Side-chain swaps in an antibody against a J domain-containing protein

A helical phenylalanine, its ring met by a cluster of light-chain side chains in the starting design, marked the site on the target, a J domain-containing protein from Amniota. The binder was an antibody Fv. Every structure and binding effect described here was predicted by computer, not measured.

Target sequence: MVNYYEVLGVSRSASADDIKKAYRQLALKVHPDKNPGNPEAAEKKFVEISKALTYTYFFPISWALT

Starting design: VH: QVQLVQSGAEVKKPGSSVKVSCKASGGSFSKSFIGWVRQAPGQGLEWMGVIGPMYGKADYPQRFQGRVTITADESTATAYMELRSLRSDDTAVYYCARDNEELGPPLIFEYWGQGTLVTVSS VL: DIQMTQSPSSLSASVGDRVTITCRASDMVNYALNWYQHKPGEAPKLLIYSAKKLLTGVPSRFSGSGSGTDFTLTINNLQPEDFATYYCQQNLLLPVSFGGGTKVEIK

Antibody residues carry the prefix H: (heavy chain) or L: (light chain), and target residues carry none. Numbering is sequential along each chain. Each mutant was compared with the parent, the best design up to that point.

The swap L:L93R, in CDR-L3, underperformed in silico. L:Leu93 had only grazed Arg24 and Leu53, and the mutant could not be placed reliably on the target. Repulsion between the new arginine and Arg24 was a plausible cause, though no dependable structure showed it.

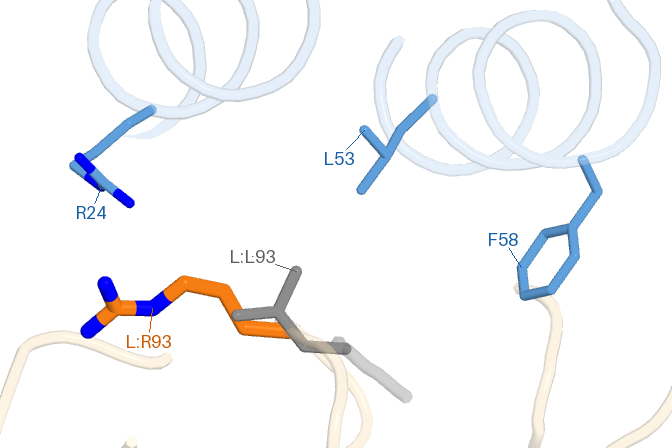
L:L93R near Arg24, Leu53 and Phe58, with the old side chain in gray, the new in orange and target residues in blue. These views use one predicted model apiece and draw its polar contacts as dashes; a bond that most other predictions lack is treated as absent in the text.

In CDR-H3, H:G104D scored level with the parent. The glycine had brushed Val47 and Lys51, whereas the aspartate rested against both and formed a salt bridge with Lys51, and H:Pro105 also reached Ser50. The cost of stripping water from the charges may have cancelled the gain. Like other neutral swaps, it was not kept.

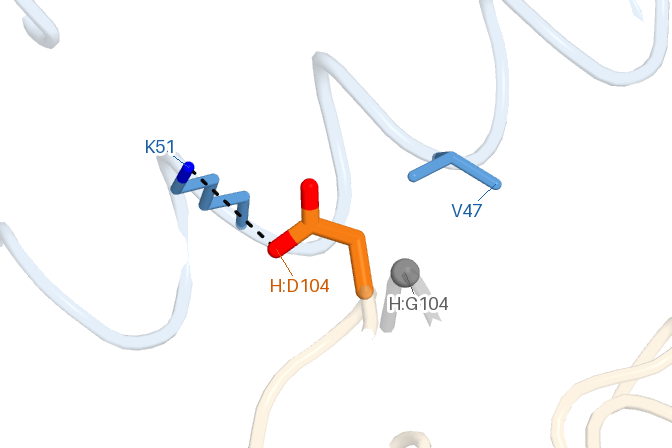
H:G104D beside Val47 and Lys51.

H:A58V, in CDR-H2, left predicted binding about the same. Neither alanine nor valine held a steady contact with the target, and a new contact elsewhere, between L:Tyr31 and Pro39, brought no evident benefit.

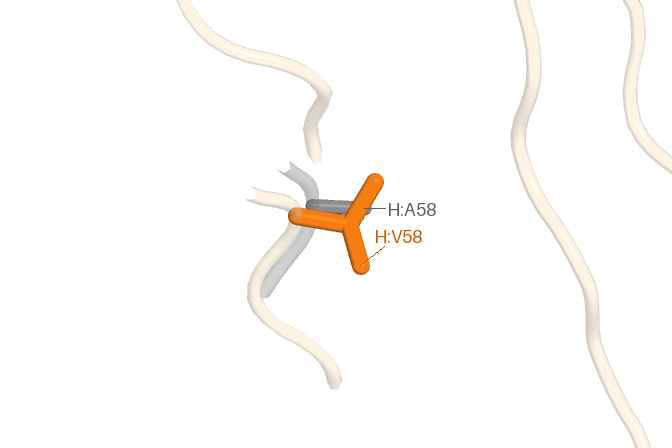
H:A58V, with the old binder laid onto the new pose and no target residue near enough to draw.

The predicted effect of L:D27S, in CDR-L1, was neutral. Serine gave up the aspartate's salt bridge with Arg24 and made no lasting contact in its place. The ion pair therefore seemed to contribute little, as is common where water competes for both charges.

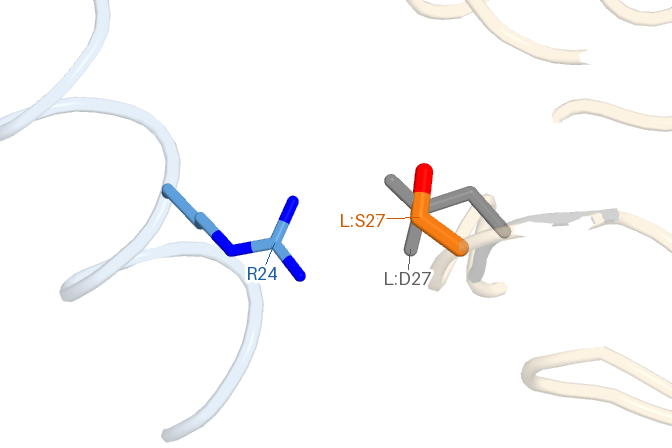
L:D27S and Arg24.

Back in CDR-L3, L:L93E scored on a par with the parent. Glutamate replaced the leucine's glancing contacts with a salt bridge to Arg24. This position apparently tolerated a negative charge better than a positive one, but pairing with Arg24 offered no advantage over leucine.

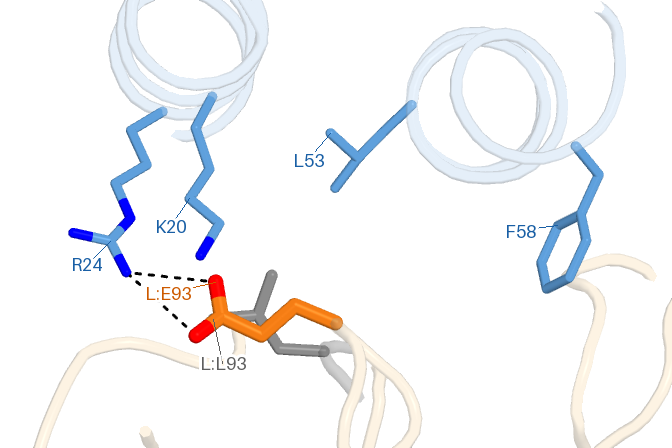
L:L93E among Lys20, Arg24, Leu53 and Phe58.

The neighbouring swap L:L92S outperformed the parent in silico by a wide margin. Leucine had lain against Tyr23 and Phe46; serine instead formed a hydrogen bond with Tyr23, and L:Met28 gained a contact with Ala27. The small hydroxyl side chain probably gave the tyrosine a polar partner while letting the light chain settle more comfortably against the target. Even beside aromatic rings, a hydrophobic residue need not be the best fit. This mutant became the parent.

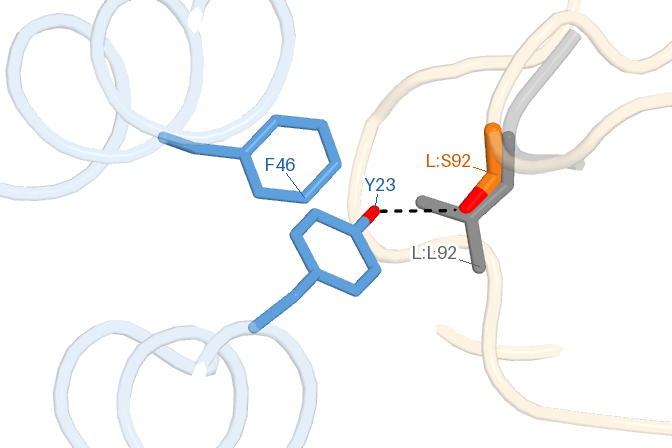
L:L92S with Tyr23 and Phe46.

Tried again on this new background, L:L93R had a negative predicted effect. L:Leu93 now leaned on Tyr23, and arginine preserved that contact but brought its positive charge close to Arg24. This supported repulsion as the explanation, in keeping with the earlier tolerance of glutamate.

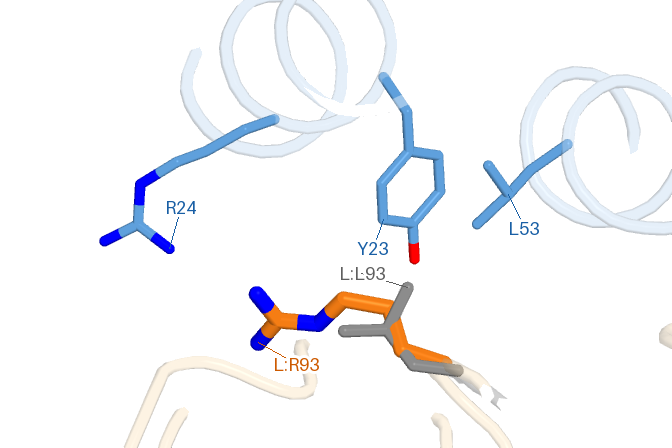
L:L93R near Tyr23, Arg24 and Leu53.

L:S50N, in CDR-L2, made no appreciable difference in silico. Serine and asparagine alike only skimmed Glu43, so the longer polar side chain found no firm partner. A contact gained between L:Leu93 and Lys20 did not shift the result.

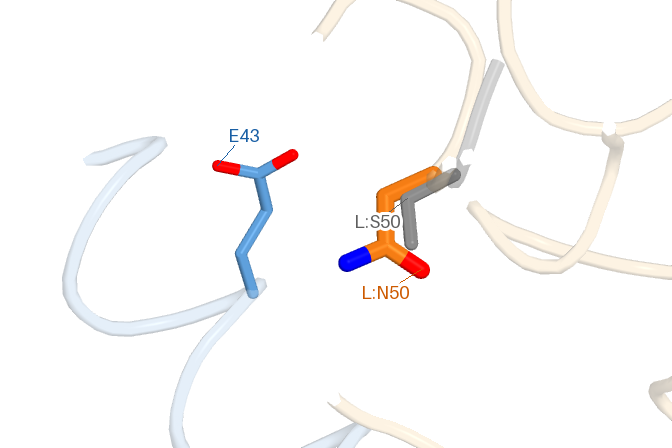
L:S50N beside Glu43.

In CDR-H1, H:F33N was predicted to impair binding severely. The parent's phenylalanine pressed against Thr54, Tyr55 and Phe58, whereas asparagine made only faint contact with Tyr55 and Phe59. The loss spread to Tyr57, which gave up its backbone hydrogen bond with H:Lys57 and its packing with H:Asp59 and L:Leu94. The ring evidently helped hold this aromatic stretch of the target against the antibody, a task for which a small polar amide was poorly suited.

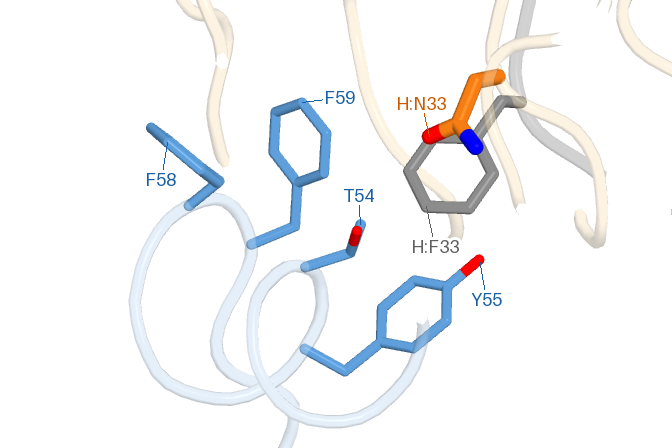
H:F33N with Thr54, Tyr55, Phe58 and Phe59.

The CDR-L1 mutant L:M28L scored about the same as the parent. Methionine had contacted Ala27, Leu28 and His31, and leucine retained Leu28 and His31. Either hydrophobic side chain seemed adequate, which also suggested that the Ala27 contact was not the main source of the gain from L:L92S.

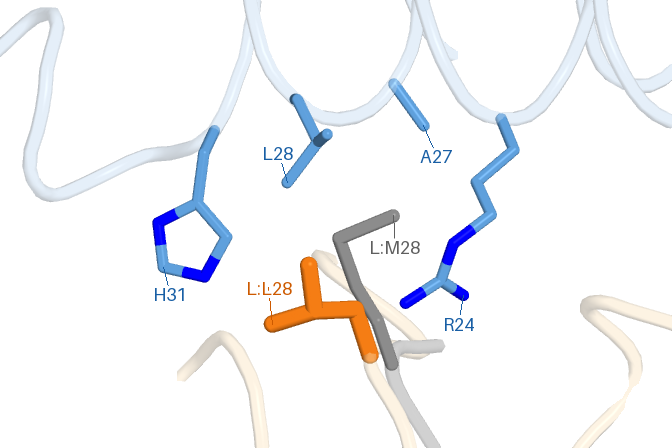
L:M28L among Arg24, Ala27, Leu28 and His31.

Further along that loop, L:Y31F was predicted neither to improve nor to impair binding. Both rings sat against Pro32, Glu43 and Phe46. The aromatic surface appeared to do the work, and the tyrosine hydroxyl was dispensable.

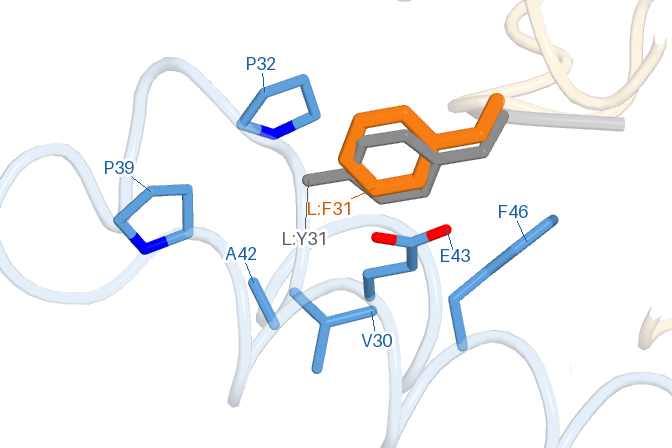
L:Y31F with Val30, Pro32, Pro39, Ala42, Glu43 and Phe46.

H:P105I, in CDR-H3, scored above the parent. Proline had rested on Val47, while isoleucine covered Phe46, Val47 and Ser50. In the light chain, L:Met28 gained contact with Arg24, and L:Asn30 with Pro32. The branched hydrophobic side chain probably fitted this largely nonpolar helix face more fully than the compact proline ring. The swap was carried forward alongside L:L92S in the new parent.

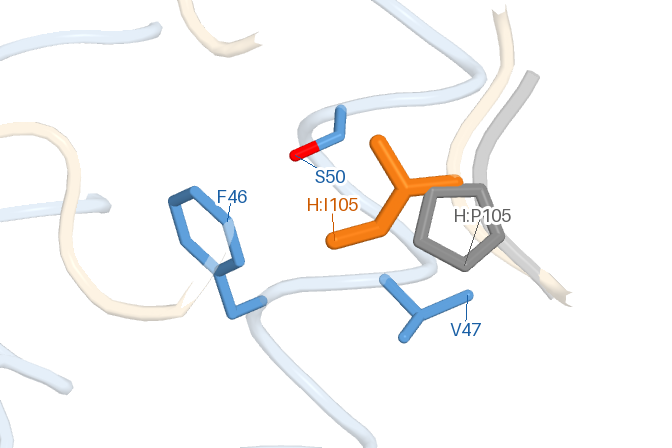
H:P105I against Phe46, Val47 and Ser50.

The CDR-L3 mutant L:S92R scored far below this parent. The swap removed the serine that had hydrogen-bonded to Tyr23, and no trustworthy model of the complex emerged. Since both leucine and arginine fared much worse than serine, limited room was a reasonable inference, with arginine's charge a possible further burden.

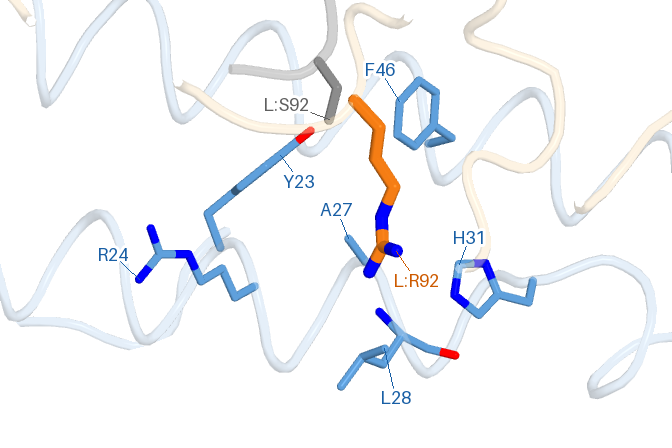
L:S92R among Tyr23, Arg24, Ala27, Leu28, His31 and Phe46.

For H:E110A, near the base of CDR-H3, the predicted effect was negative. Neither glutamate nor alanine engaged the target steadily, so direct contacts did not explain the result. H:Ile105 did lose its contact with Phe46, hinting that the glutamate helped to position the loop.

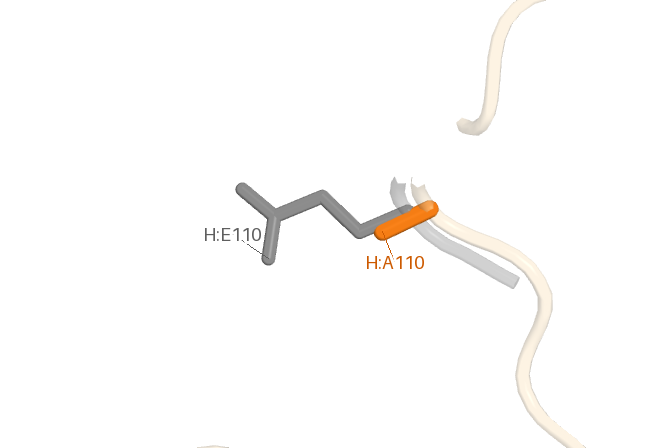
H:E110A, with no target residue near enough to draw.

In the same loop, H:I108Y matched the parent in silico. Neither side chain had a persistent target contact. Elsewhere H:Val50 met Phe58 and H:Tyr55 met Phe59, but these additions brought no predicted advantage, and the parent was retained.

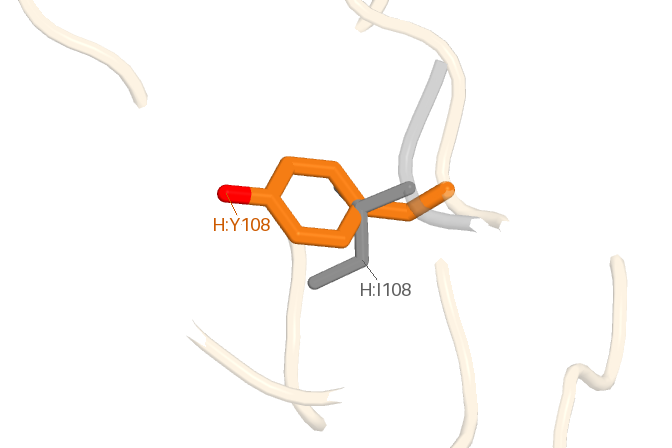
H:I108Y, with no target residue in drawing range.

The best design overall thus combined L:L92S + H:P105I. It far outperformed the starting design in silico, although its interface was predicted with only moderate confidence.

Final design: VH: QVQLVQSGAEVKKPGSSVKVSCKASGGSFSKSFIGWVRQAPGQGLEWMGVIGPMYGKADYPQRFQGRVTITADESTATAYMELRSLRSDDTAVYYCARDNEELGIPLIFEYWGQGTLVTVSS VL: DIQMTQSPSSLSASVGDRVTITCRASDMVNYALNWYQHKPGEAPKLLIYSAKKLLTGVPSRFSGSGSGTDFTLTINNLQPEDFATYYCQQNSLLPVSFGGGTKVEIK

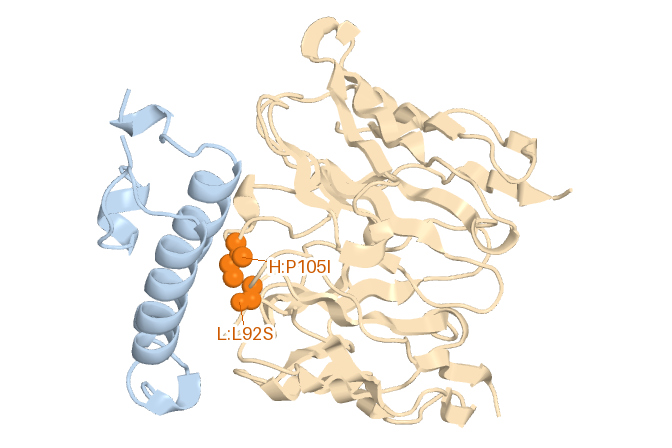
The whole final complex, with the target in pale blue, the binder in pale orange and the side chains changed by L:L92S + H:P105I as orange spheres.

Taken together, the predictions favored a small hydrogen-bonding residue, L:Ser92, opposite Tyr23; a branched hydrophobic residue, H:Ile105, across Phe46, Val47 and Ser50; and an aromatic ring, H:Phe33, against Thr54, Tyr55 and Phe58. Around these, either tyrosine or phenylalanine served at L:31, and either methionine or leucine at L:28. The modelled interface also included hydrogen bonds from L:Asn30 to the Ala27 backbone and from H:Lys57 and H:Asp59 to Tyr57, though no swap tested those positions. Salt bridges added at Arg24 or Lys51 earned nothing. The predictions weighed against a bulky side chain at L:92, a positive charge at L:93 beside Arg24, a small polar replacement for H:Phe33, and trimming H:Glu110 to alanine, even though it had no steady contact with the target.